The target is FAD synthase.

Target sequence: MKKVIAFGTFDHFHAGHESYLRQARELGEHLTVIIARDETVERLKGRRPDYSERERRKAVMRSGIAERVVLGQHGDKYAVLLKYKPDVIALGYDQFAFTIRLKKFLIDNGMDAKIVRLEPYKPEVHKTSIIRTQKLAGLEQAV

Starting nanobody, numbered sequentially along its chain: EVQLVESGGGVVQPGGSLRLSCVASRIDVSKRSMAWYRQTPGNQRDWLATIFKGGSTSYADSVKGRFTVSRDNAKNTVYLQMNSLRPEDTALYYCRDLNSNYWGQGTLVTVSS

The predicted pose of the binder on its target:
Amino acid sequence: MKKVIAFGTFDHFHAGHESYLRQARELGEHLTVIIARDETVERLKGRRPDYSERERRKAVMRSGIAERVVLGQHGDKYAVLLKYKPDVIALGYDQFAFTIRLKKFLIDNGMDAKIVRLEPYKPEVHKTSIIRTQKLAGLEQAV
Amino acid sequence: EVQLVESGGGVVQPGGSLRLSCVASRIDVSKRSMAWYRQTPGNQRDWLATIFKGGSTSYADSVKGRFTVSRDNAKNTVYLQMNSLRPEDTALYYCRDLNSNYWGQGTLVTVSS
């Protein structure tokens, strides 16, 4: 069973987050999503997300795409890799700093996980295609 | 092109049961993660249940214990068994291939006396 792990904040869950998770899903048979803790986001970005870590976890769970959605560890953000021992680590295209420390962590711990960068969400849409998608997604609703 | 066709919707009394079917073509449902959603007018689609390609299942809290997702690989079909139906279950029900961005056309379920 090929295990995939993906990381993210997932504040204001939207189509871009969904595209990211679906791409990660395609890389294996089991997807675990790690939700950044509120305090971690505040430390790195200077403010807390608009939604709490539990609300953000719930939104990702309700997408139905992943088998496991868990909160990240306090402190060492890579500790979950030792716990879940993924075969594939999916990263967003813009997570460059995360990659540098991640490669060293994998080497230091004798882990053979493959790092895969995912494409950014590109709403390349033909009007016919948008109409069908929006009809199925409920055009009457605000996102 | 992937095609998903839902069927089995209809009118049922509260407390009743209904089984929805989603017949797929051009994909093998045994190798896909497949999900059910529903939509009421003026609202976005709500996720209900997923059957993952590994065979595990997951359910939204609102349907857990009442709905069961399953598949029949020989018929290339995914099912949603709905028990103990309530008026708030009235909706258009969709299946989705989670490995791609393909949806079915939907099947209407009405729960009313």

All structures here are computed, and each effect on binding is a judgment drawn from the modelled interface, not a measurement.

## Round 1: F52M and S100V

What happens when the nanobody takes F52M in CDR2 and S100V in CDR3?

Prediction: Predicted affinity falls. In the starting design, binder F52 rests against target R25 and the loop residues I65, A66 and E67, while binder S100 only grazes target R22. A flexible methionine may replace the flat ring poorly, but the variant has no reliable pose and the mutations cannot be separated.

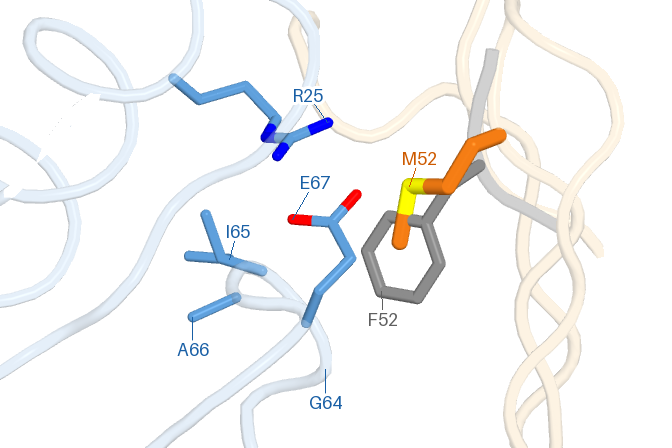
F52M near target R25 and G64 to E67, with the old side chain gray, the new one orange and target residues blue. Each close-up shows one of several predicted models, with close polar atoms joined by dashes; the description keeps to bonds found in a majority of the models.

## Round 2: K31E, K53R and S100L

How does the starting design respond to K31E in CDR1, K53R in CDR2 and S100L?

Prediction: It is predicted to bind worse. Binder K31 has no consistent contact, and binder K53 hydrogen-bonds to the backbone of target G28. The mutations reverse one charge, enlarge another charged residue and add hydrophobic bulk. With no dependable placement for the variant, the cause stays open.

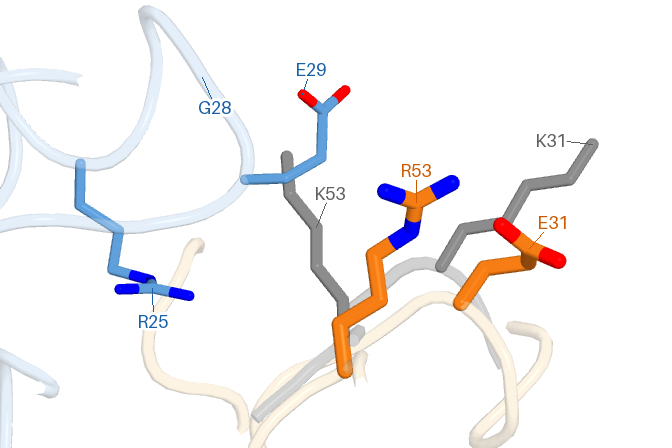
K53R and K31E with target R25, G28 and E29.

## Round 3: T50I, K53R and R96P

What if K53R comes with T50I in CDR2 and R96P in CDR3?

Prediction: Predicted affinity is lower. Binder T50 hydrogen-bonds to the backbone of target G64, and binder R96 forms a salt bridge with target E18. Isoleucine lacks the hydroxyl and proline lacks the charge, so either loss could matter, though the variant's pose is uncertain.

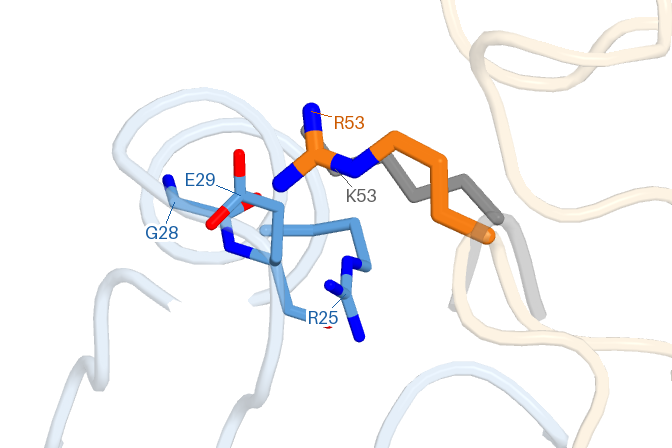
K53R, overlaid on the earlier pose, with target R25, G28 and E29.

## Round 4: F52Q

What does F52Q do alone?

Prediction: The mutation is predicted to be deleterious, and no convincing pose emerges. Because nothing else changes, the loss belongs to binder position 52. Polar glutamine probably cannot supply the broad nonpolar face that phenylalanine lays against the target loop.

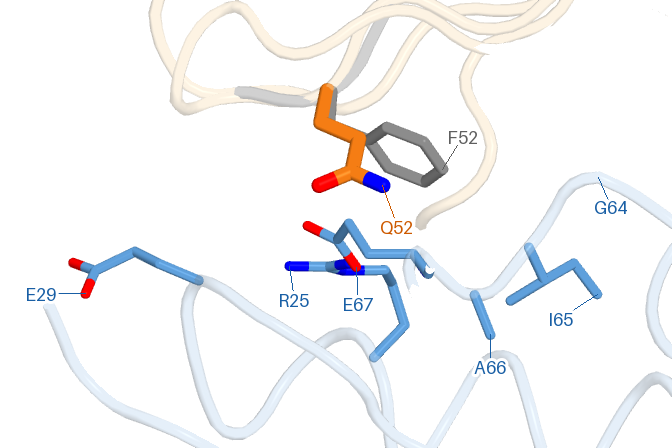
F52Q, overlaid on the earlier pose, with target R25, E29 and G64 to E67.

## Round 5: S33L and F52L

How do S33L in CDR1 and F52L fare together?

Prediction: Predicted affinity drops, so the starting design remains the current lead. Binder S33 brushes target R25, which binder F52 also touches. Leucine might crowd that spot from position 33 or cover too little from position 52, but the model cannot place the variant reliably.

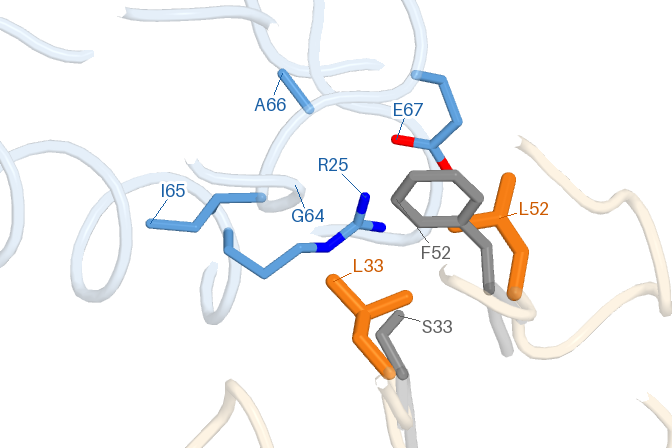
F52L and S33L, overlaid on the earlier pose, with target R25 and G64 to E67.

## Round 6: L98I

What follows from L98I in CDR3?

Prediction: Predicted affinity rises sharply, and this becomes the current lead. Leucine contacts target I65, whereas isoleucine also reaches R22 on the target helix. The pose shifts, and binder S33 gains a hydrogen bond to target R25. The two side chains are the same size, so branching nearer the backbone likely gives the better fit.

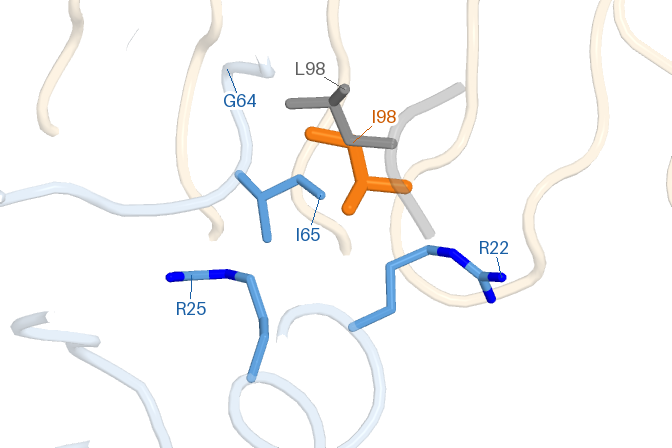
L98I with target R22, R25, G64 and I65.

## Round 7: F52L and I98V

What do F52L and I98V do to the current lead?

Prediction: The variant is predicted to bind far worse and has no trustworthy pose. Both mutations shrink hydrophobic side chains that meet target I65. Thinner packing there is a plausible cause, though neither mutation is tested alone.

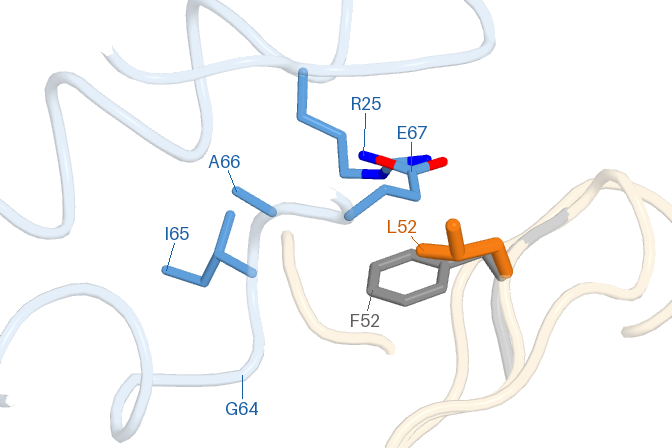
F52L, overlaid on the earlier pose, with target R25 and G64 to E67.

## Round 8: D28I and N99G

What is the effect of D28I in CDR1 with N99G in CDR3?

Prediction: Predicted affinity is higher, and both mutations carry forward. Binder position 28 makes no lasting contact before or after. Binder N99 hydrogen-bonds to target E26, while glycine only skims target R22 and E26. Binder R32 now forms a salt bridge with that glutamate, and binder S33 loses its bond to target R25. Removing the asparagine may make room for a charged partner, although D28I could also contribute.

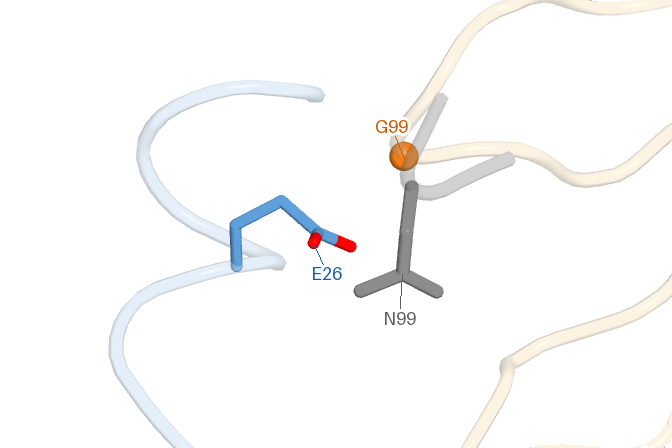
N99G with target E26, the old binder overlaid on the new pose.

## Round 9: K53R, I98L and S100G

How does the current lead handle K53R, I98L and S100G?

Prediction: Predicted affinity falls steeply. Binder R53 keeps the backbone bond to target G28, gives up lysine's packing on target E29 and pairs with target E26, while binder R32 loses that salt bridge. Binder L98 keeps target I65 but loses R22, and position 100 stays clear of the target. Round 6 makes I98L a likely contributor, and the arginines may also compete.

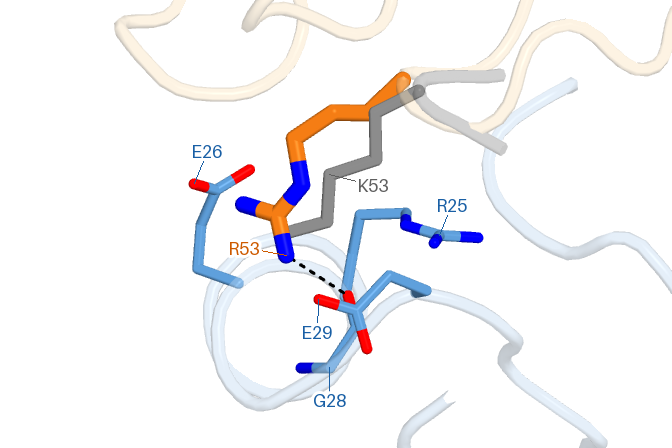
K53R with target R25, E26, G28 and E29.

## Round 10: G54A

What does G54A in CDR2 change?

Prediction: The design is predicted to bind better and becomes the current lead. Glycine has no stable contact, and alanine lightly touches target M1 and E29. Such faint contacts explain little, although alanine may also stiffen the binder loop.

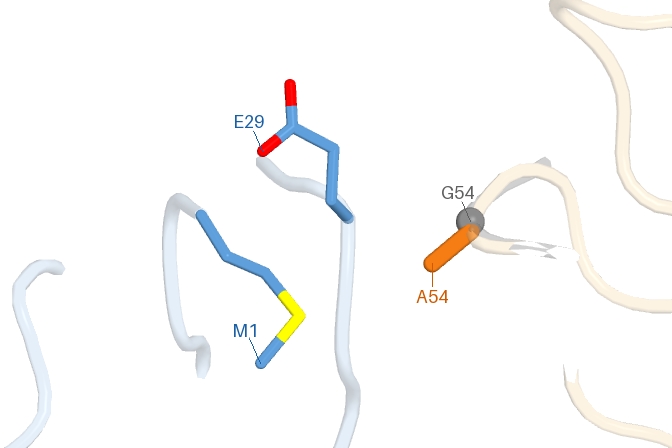
G54A with target M1 and E29.

## Round 11: R32A, F52L and I98F

What comes of combining R32A in CDR1 with F52L and I98F?

Prediction: Predicted affinity is much lower, with no credible pose. Alanine cannot keep the salt bridge to target E26, leucine removes the ring from the target loop, and phenylalanine adds bulk beside target R22 and I65. Any of these could be responsible.

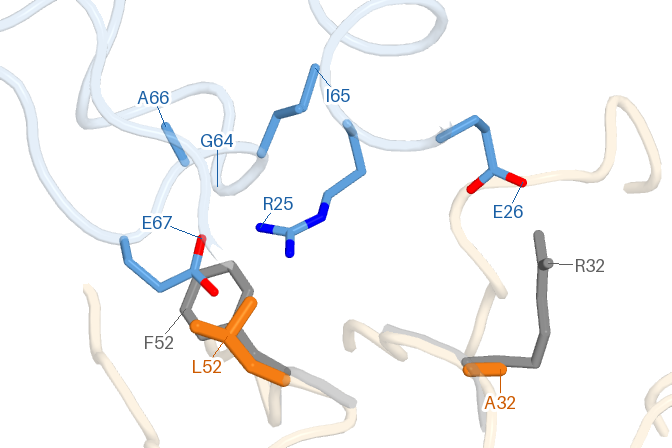
F52L and R32A, overlaid on the earlier pose, with target R25, E26 and G64 to E67.

## Round 12: S56K, S58N and S100G

What happens with S56K and S58N in CDR2, plus S100G?

Prediction: The set is predicted to be beneficial and joins the current lead. Binder S56 only grazes target E67, and binder S58 has no regular partner. In a shifted pose, K56 lies against target E67 and hydrogen-bonds to its backbone, while N58 bonds to the backbone of target A66 and E67. Binder position 100 still makes no steady contact. The longer polar side chains probably help by reaching the loop's backbone, though no mutation is isolated.

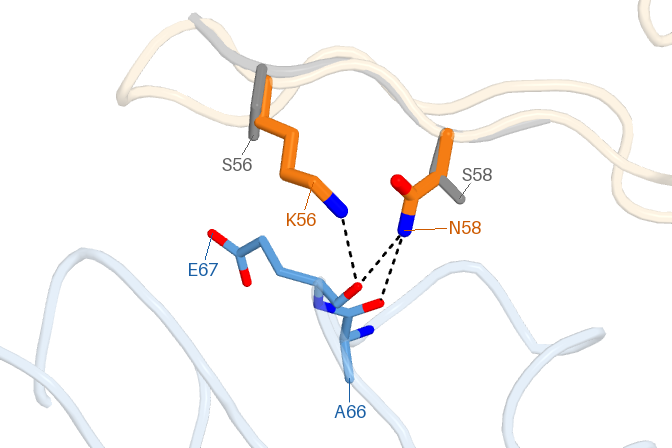
S56K and S58N with target A66 and E67, the old binder overlaid on the new pose.

## Round 13: F52Q

How does F52Q fare in the current lead?

Prediction: It is predicted to be strongly deleterious, and the pose becomes unreliable. As in round 4, the binder loses the ring that lies against target R25, I65, A66 and E67. The hydrogen bonds added nearby apparently cannot compensate.

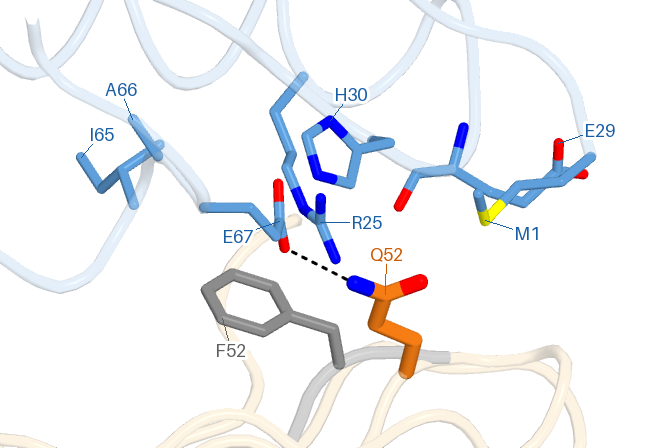
F52Q with target R25, E29, I65, A66 and E67.

## Round 14: K56D and G99N

What results from K56D with G99N?

Prediction: Predicted affinity falls. Binder D56 loses lysine's backbone bond and only brushes target H30 and E67, where its negative charge may be unwelcome. The pose shifts, binder N99 again hydrogen-bonds to target E26, and binder R32 loses its salt bridge. This mirrors round 8, suggesting that the asparagine and arginine compete.

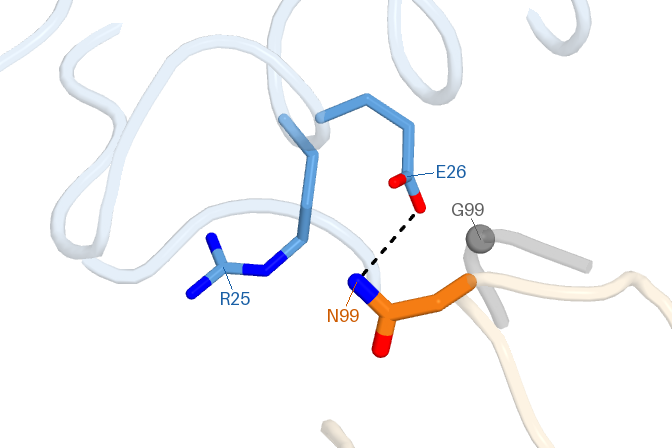
G99N with target R25 and E26.

## Round 15: R96F

What does R96F do by itself?

Prediction: The variant is predicted to bind much worse. Binder R96 pairs with target E18 despite lying near the like charge of target R22, whereas phenylalanine finds no consistent contact. The salt bridge evidently outweighs any repulsion.

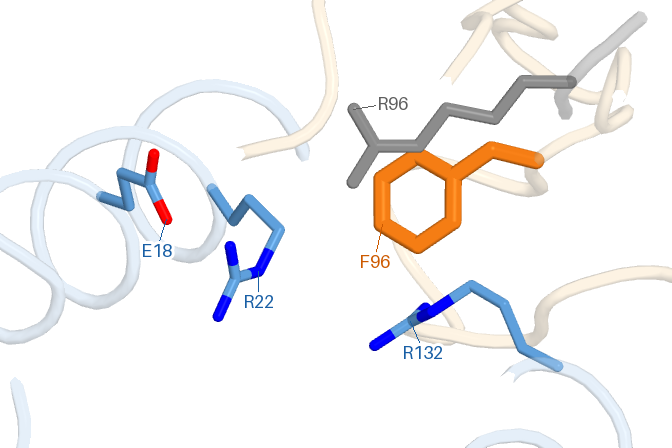
R96F with target E18, R22 and R132.

## Round 16: K53E, N58W and N101S

What is the outcome of K53E and N58W with N101S in CDR3?

Prediction: Predicted affinity drops substantially. K53E puts an acid beside target E29, N58W replaces the amide that bonds to the target loop, and N101S shortens a side chain resting on target R22. Each could hurt, but the pose is too uncertain to say which does.

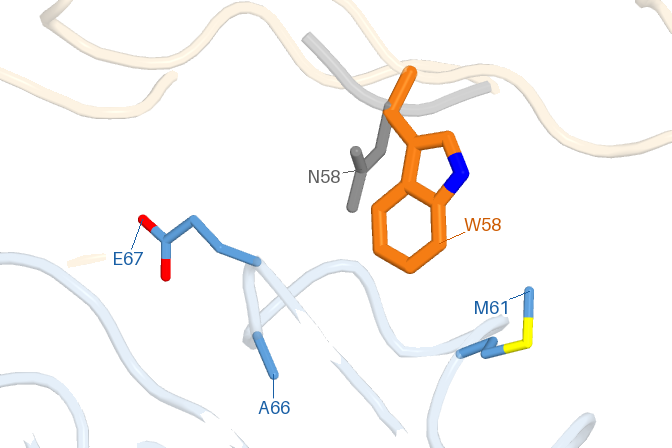
N58W with target M61, A66 and E67.

## The final design

The best design is the lead from round 12, carrying D28I, G54A, S56K, S58N, L98I, N99G and S100G. Its modelled interface is confident, and its predicted affinity is far higher than the starting design's.

Final sequence: EVQLVESGGGVVQPGGSLRLSCVASRIIVSKRSMAWYRQTPGNQRDWLATIFKAGKTNYADSVKGRFTVSRDNAKNTVYLQMNSLRPEDTALYYCRDIGGNYWGQGTLVTVSS

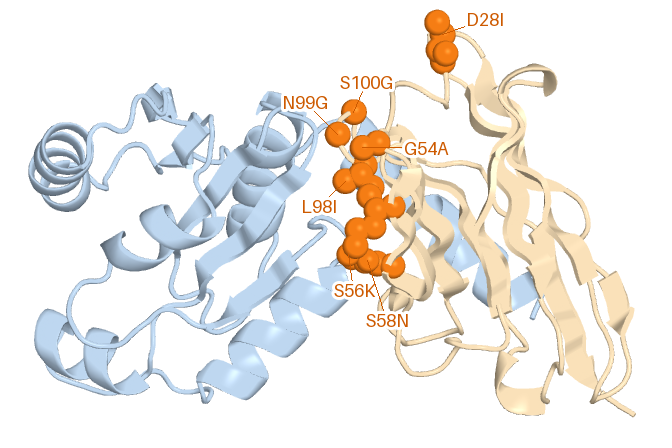
The whole final complex, with the target pale blue, the binder pale orange and side chains that differ from the start as orange spheres.

## What this target wants

The predictions favor hydrophobic packing around target I65, from an aromatic F52 and a beta-branched I98 on the binder. They also favor positive partners for the target's helical glutamates: binder R96 for E18 and binder R32 for E26, with glycine at binder position 99 apparently leaving room.

Along the target's backbone from S63 to E67, the favored design offers hydrogen bonds from binder Y37, T50, K56 and N58. Binder W47 covers target R62 to G64, while binder K53 and N101 rest on target E29 and R22, respectively. Alanine is preferred to glycine at binder position 54.

The clearest binder changes to avoid are glutamine at 52, phenylalanine at 96 and a return to leucine at 98. With less certainty, because they appear only in combinations, the predictions also disfavor other replacements at 52 and 98, acids at 53 or 56, and rivals to R32 for target E26.